# Tuning a minibinder against mercuric reductase

The starting design was an 82-residue helical minibinder that laid its second and third helices across a mostly helical face of mercuric reductase from Actinomycetes.

Target sequence: MAKSKPRALRLQVQGMSCIGCEQRIGTALRRLDGVVEASADHLTGEVRVRFDPTGTDRGALVERIVLAGYTVEADNATDTNIDTDNDSVPVERGDR

Starting design: SRRRTARLIEEHRRAAIRLARRHGLDAEEDARERFADARRFIERNASRLSEAEVRMILSWHVRDVYIDALLRARRRRARRAQ

At one end, binder Phe41 and Trp60 covered a patch around target Ile19 and Gly20. Further along, acidic binder residues met target Arg24, Arg31 and Arg64, while binder Ile67 and Leu71 rested on target Leu67. All structures, and every verdict on whether a mutation helped, hurt or made no difference, came from computation rather than measurement. Each candidate was built on the best design so far and compared with it.

## The target's arginines and their surroundings

The first candidate, Asp64Gln, replaced an aspartate that formed salt bridges with target Arg24 and Arg64. Predicted affinity was far lower. No reliable bound structure emerged, but losing a negative charge between two arginines is a plausible cause.

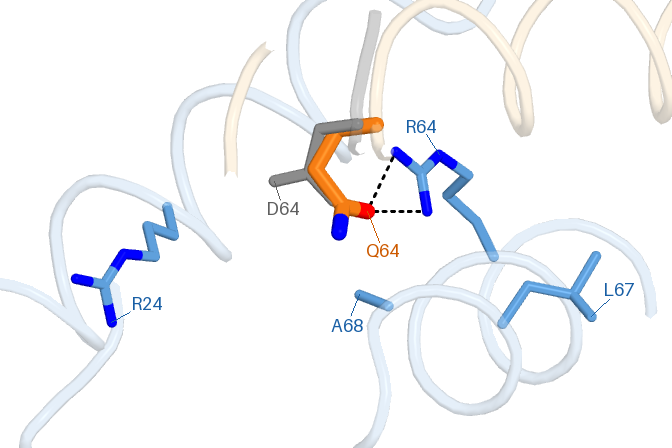
Asp64Gln near target Arg24 and Arg64, with the old side chain gray, the new one orange and target residues blue. Throughout, dashed lines are the polar contacts of just the one model drawn; the discussion ignores those that don't recur across predictions.

Asp30Ser changed one of the binder's salt-bridge partners for target Arg31. It was predicted to weaken binding. The binder's placement became uncertain; presumably a neutral serine could not supply the same attraction.

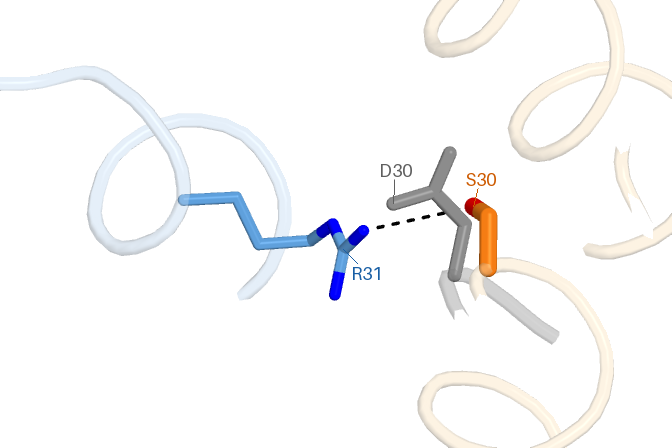
Asp30Ser beside target Arg31.

Glu33Asp shortened another partner of target Arg31. The prediction was neutral, and Glu33 stayed. Aspartate still made the salt bridge, suggesting that either length of acid can reach.

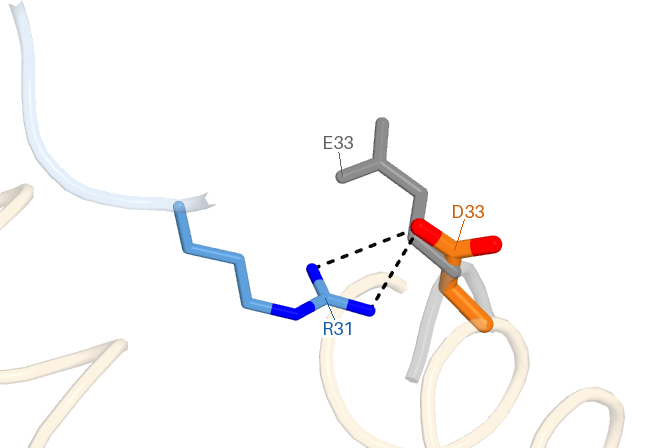
Glu33Asp beside target Arg31.

Leu71Met altered a side chain resting against target Leu67. This candidate came out behind in the prediction, without a dependable bound model. Flexible methionine may fit that hydrophobic contact less well than branched leucine.

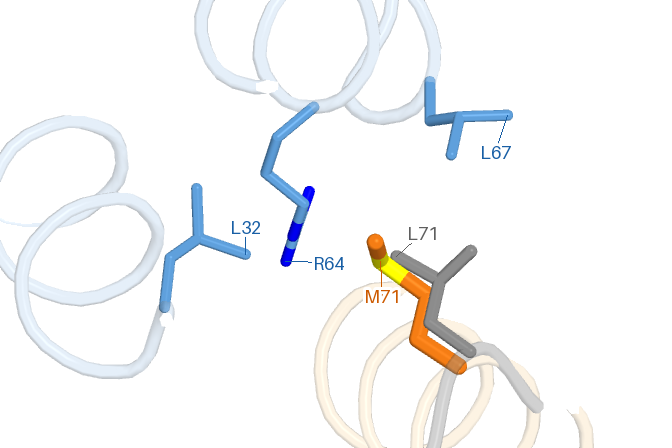
Leu71Met with target Leu32, Arg64 and Leu67.

Leu49Ile/Asp68Gln changed both a loop residue touching target Ile19 and an aspartate bridging target Arg31 and Arg64. The pair was predicted to diminish binding sharply. The complex could not be modelled with confidence, and although the lost charge is the likelier culprit, this candidate did not separate the two mutations.

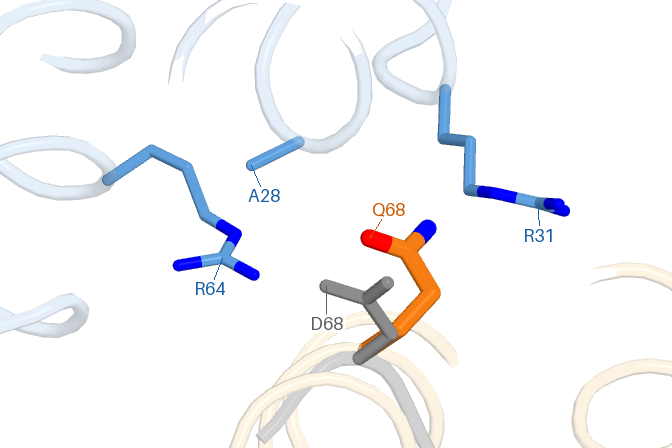
Asp68Gln with target Ala28, Arg31 and Arg64.

Arg63Gln replaced a third-helix arginine that had no consistent contact with the target. Predicted affinity was higher, making this the best design so far. The glutamine hydrogen-bonded to target Arg24, and removing a positive charge near an arginine-rich surface may also have helped.

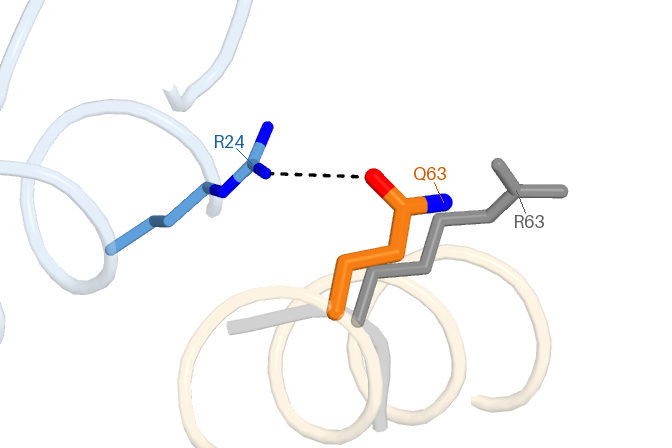
Arg63Gln beside target Arg24.

Asp64Val/Arg74Tyr replaced the aspartate between target Arg24 and Arg64 along with an arginine paired with target Glu63. The combination was predicted to be strongly deleterious. It gave no trustworthy placement; neither new side chain can form a salt bridge, and either loss could have contributed.

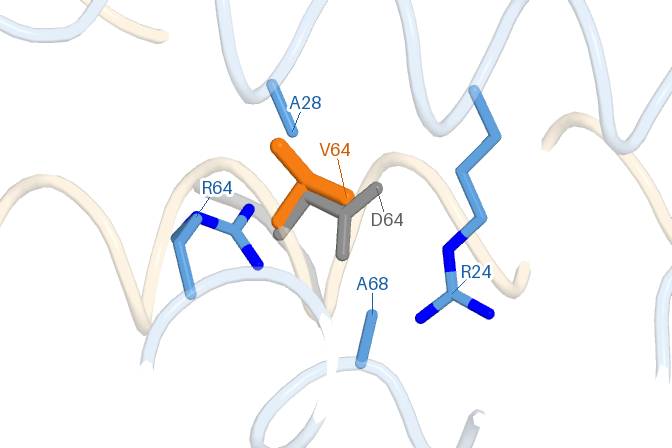
Asp64Val laid onto the earlier design's pose, near target Arg24 and Arg64.

Next came Arg13Glu/Arg34His. Binder Arg13 had no stable target contact, whereas binder Arg34 lay on target Thr27, close to the like charges of target Arg31 and Arg64. The pair was predicted to strengthen binding, and both mutations were carried forward. The new His34 leaned against target Arg31, while Glu13 stayed out of steady contact. Less repulsion, locally or through overall charge, is a reasonable explanation, though neither mutation can be credited alone.

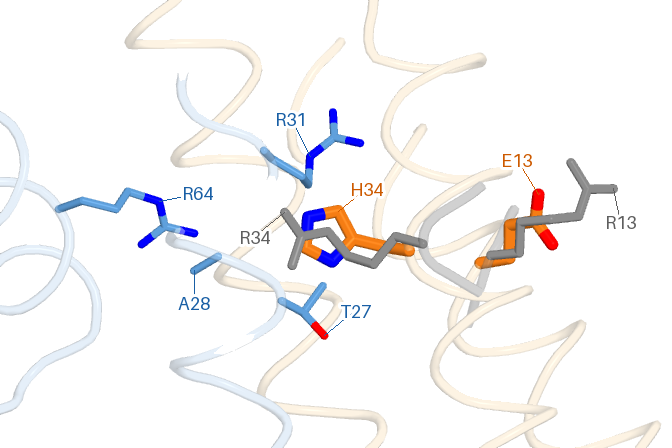
Arg13Glu/Arg34His, with target Thr27, Arg31 and Arg64.

## Around target Gly20, Gln23 and Arg24

Phe41His changed the ring covering target Ile19, Gly20 and Gln23. Predicted affinity was lower. Histidine still touched target Ile19 and Gln23 but no longer Gly20, although that loss need not be the cause.

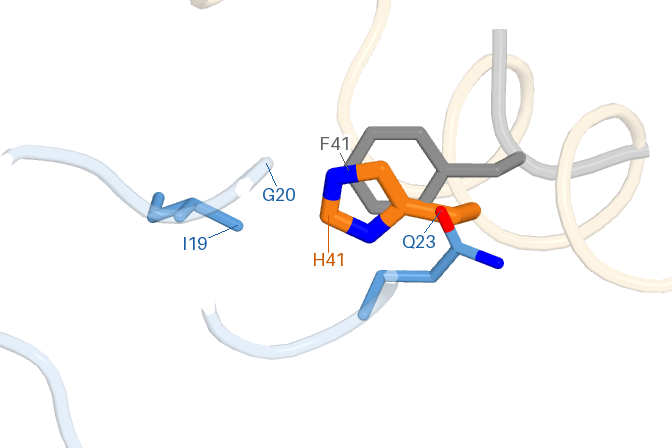
Phe41His with target Ile19, Gly20 and Gln23.

Phe41Gln put a flexible amide in place of the same ring. It came out about level in the prediction, and Phe41 was retained. Glutamine only grazed target Gln23, while binder Ile57 lost target Gly20 and binder Trp60 lost target Cys18. The contacts do not explain why this was tolerated.

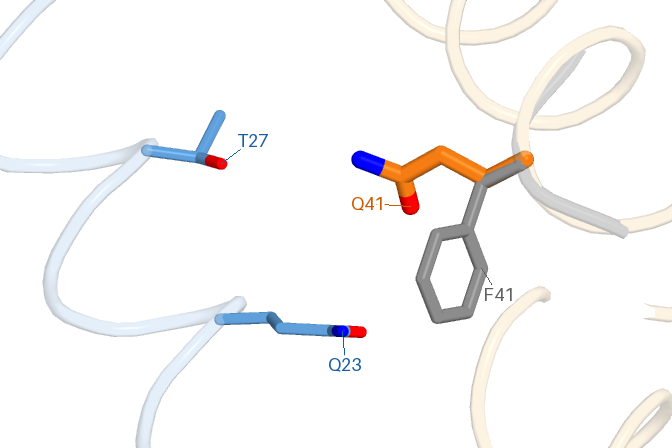
Phe41Gln near target Gln23 and Thr27, with the old binder laid onto the new pose.

Asp64Asn swapped the acid bridging target Arg24 and Arg64 for an amide of similar size. It was predicted to diminish binding. A hydrogen bond to target Arg64 replaced the two salt bridges. Binder Trp60 gained packing and a backbone hydrogen bond with target Ala68 but left target Cys18 and Gly20, and binder Ile57 also lost that glycine. With side-chain shape nearly preserved, charge looks like the important property here.

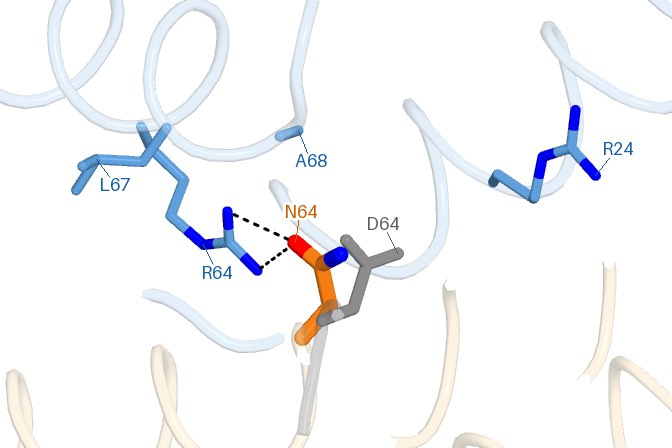
Asp64Asn with target Arg24, Arg64, Leu67 and Ala68.

Asp37Ser changed a second-helix residue that only brushed target Gln23 and Thr27. The candidate came out ahead in the prediction and became the best design so far. Serine's contacts were just as light, and two salt bridges disappeared, binder Asp68 to target Arg31 and binder Arg75 to target Asp33. These contacts offer no clear reason, though a small hydroxyl may suit neutral polar neighbours better than a charge does.

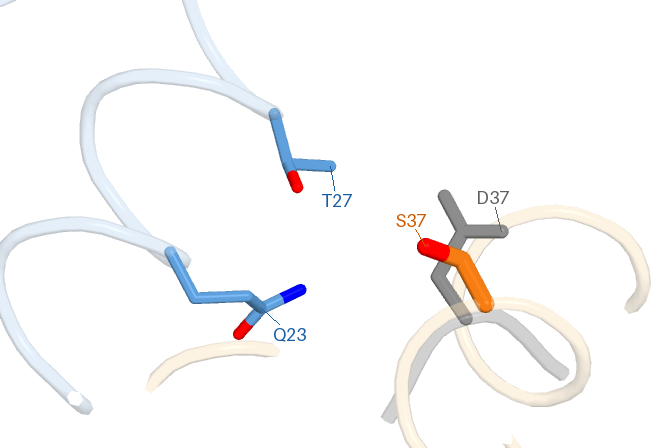
Asp37Ser beside target Gln23 and Thr27.

Phe41Thr put a small, branched residue where the ring lay over target Ile19, Gly20 and Gln23. Predicted affinity was much lower. Threonine kept target Ile19 and Gln23 but lost Gly20. Elsewhere, binder Gln63 lost its hydrogen bond to target Arg24, and binder Arg72 approached target Arg31. Since glutamine was tolerated at position 41, these wider shifts may matter more than the missing ring.

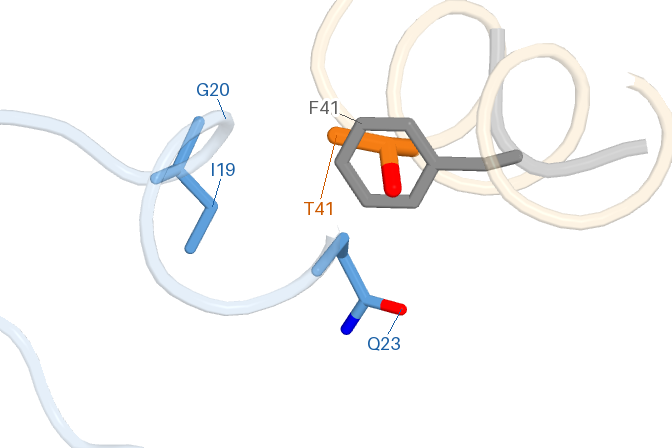
Phe41Thr with target Ile19, Gly20 and Gln23.

## Beside target Arg31

His34Trp enlarged the ring resting on target Arg31. It was predicted to boost binding and was kept. Tryptophan spread across target Arg24, Thr27, Ala28 and Arg31. Binder His61 shifted its packing from target Thr27 to Arg24, and binder Asp68 regained its salt bridge with target Arg31. The broad indole probably suits this spot because it covers the helix surface and lies against arginines without adding positive charge.

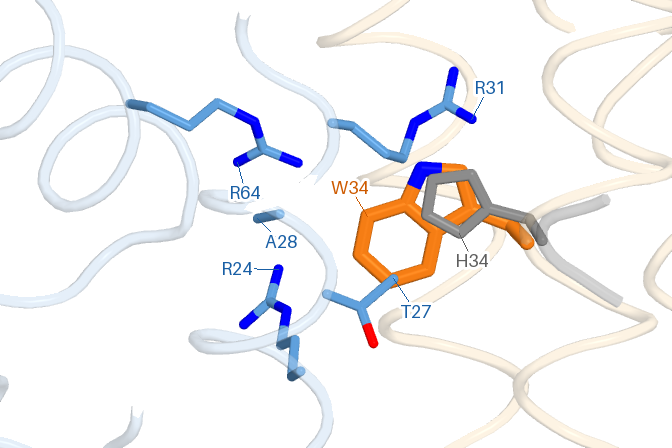
His34Trp with target Arg24, Thr27, Ala28 and Arg31.

Asp68Gln, now on its own, neutralized the acid linking target Arg31 and Arg64. This fell far behind in the prediction. Glutamine made only glancing contact with target Arg31, and binder Trp34 and His61 both lost target Arg24. The aspartate seems to balance two positive charges and may also support the neighbouring packing.

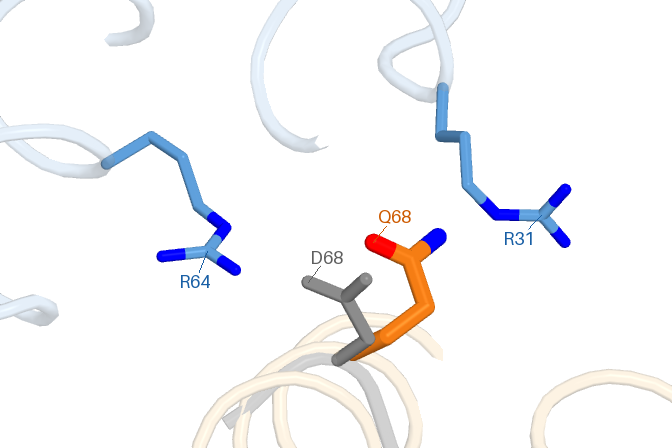
Asp68Gln near target Arg31 and Arg64.

## Along the binder's third helix

Met56Leu changed a residue that scarcely reached target Cys18. Predicted binding was essentially unchanged, so Met56 stayed. Leucine made no lasting target contact, consistent with a peripheral position that contributes little.

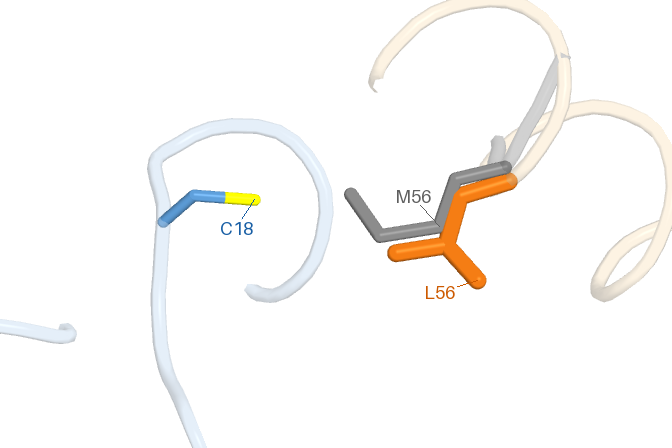
Met56Leu near target Cys18.

His61Lys replaced a ring that hydrogen-bonded to target Gln23 and lay against target Arg24. It was predicted to weaken binding greatly. Lysine kept the hydrogen bond, but neither it nor binder Trp34 packed against target Arg24. A flexible, positive side chain is probably a poor neighbour for that arginine.

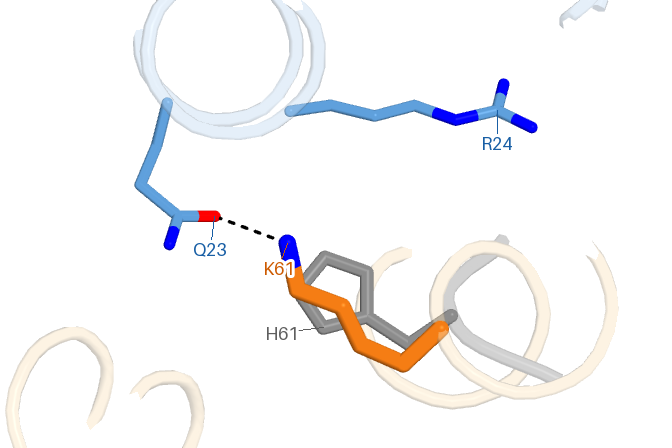
His61Lys with target Gln23 and Arg24.

Ile67Leu/Asp68Gly altered an isoleucine lying on target Arg64 and Leu67, plus the aspartate bridging target Arg31 and Arg64. Predicted affinity was far lower. The new leucine only skimmed those two packing partners, and glycine hardly reached target Arg64. Lost charge, looser packing and glycine's tendency to destabilize helices could all have contributed.

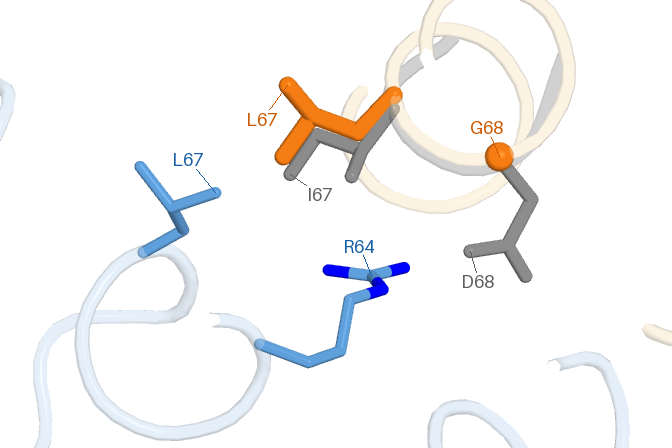
Ile67Leu/Asp68Gly near target Arg64 and Leu67, with the old binder laid onto the new pose.

Ile67Leu alone changed the same contact with target Arg64 and Leu67 while leaving binder Asp68 intact. It was predicted to be strongly deleterious. Leucine still lay against both target residues, so the contacts do not account for the drop; isoleucine's particular branching may simply fit better.

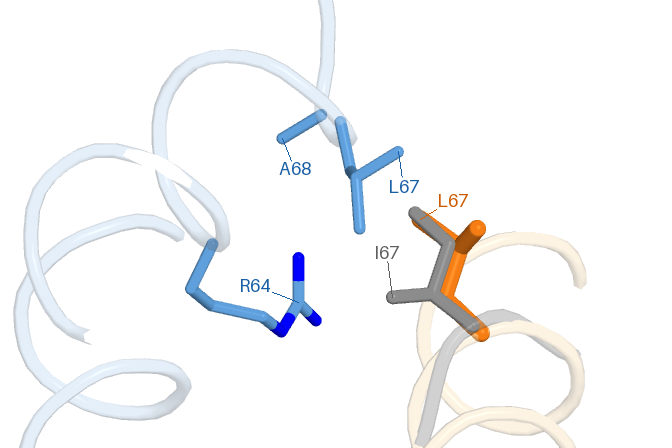
Ile67Leu with target Arg64, Leu67 and Ala68.

## The whole interface

The best design overall carried Arg13Glu/Arg34Trp/Asp37Ser/Arg63Gln and came out far ahead of the start in the prediction. Its interface was modelled with confidence, and in that model binder Ser37 hydrogen-bonded to target Gln23 and Thr27.

Final design: SRRRTARLIEEHERAAIRLARRHGLDAEEDAREWFASARRFIERNASRLSEAEVRMILSWHVQDVYIDALLRARRRRARRAQ

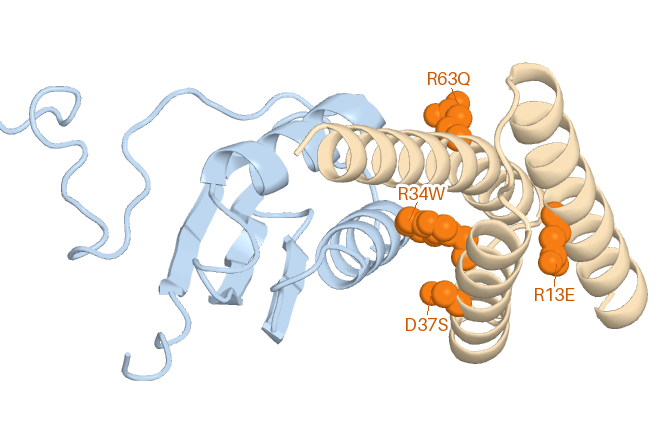
The final complex, with the target pale blue, the binder pale orange and side chains that differ from the start as orange spheres.

The predictions favor a binder that meets target Arg24, Arg31 and Arg64 with well-placed acids: above all Asp64 and Asp68, supported by Asp30 and either acid at position 33. Around these they favor uncharged binder side chains, namely a broad tryptophan at 34, a small serine at 37, histidine at 61 and a hydrogen-bonding glutamine at 63.

Against target Leu67, the preferred binder residues are the branched hydrophobes Ile67 and Leu71. Near target Gly20, binder position 41 accepts phenylalanine or glutamine better than histidine or threonine; binder Trp60 also covers this patch but was never varied. The changes to avoid are neutralizing the bridging aspartates, placing positive charge beside the target's arginines, and assuming that similar hydrophobic residues are interchangeable.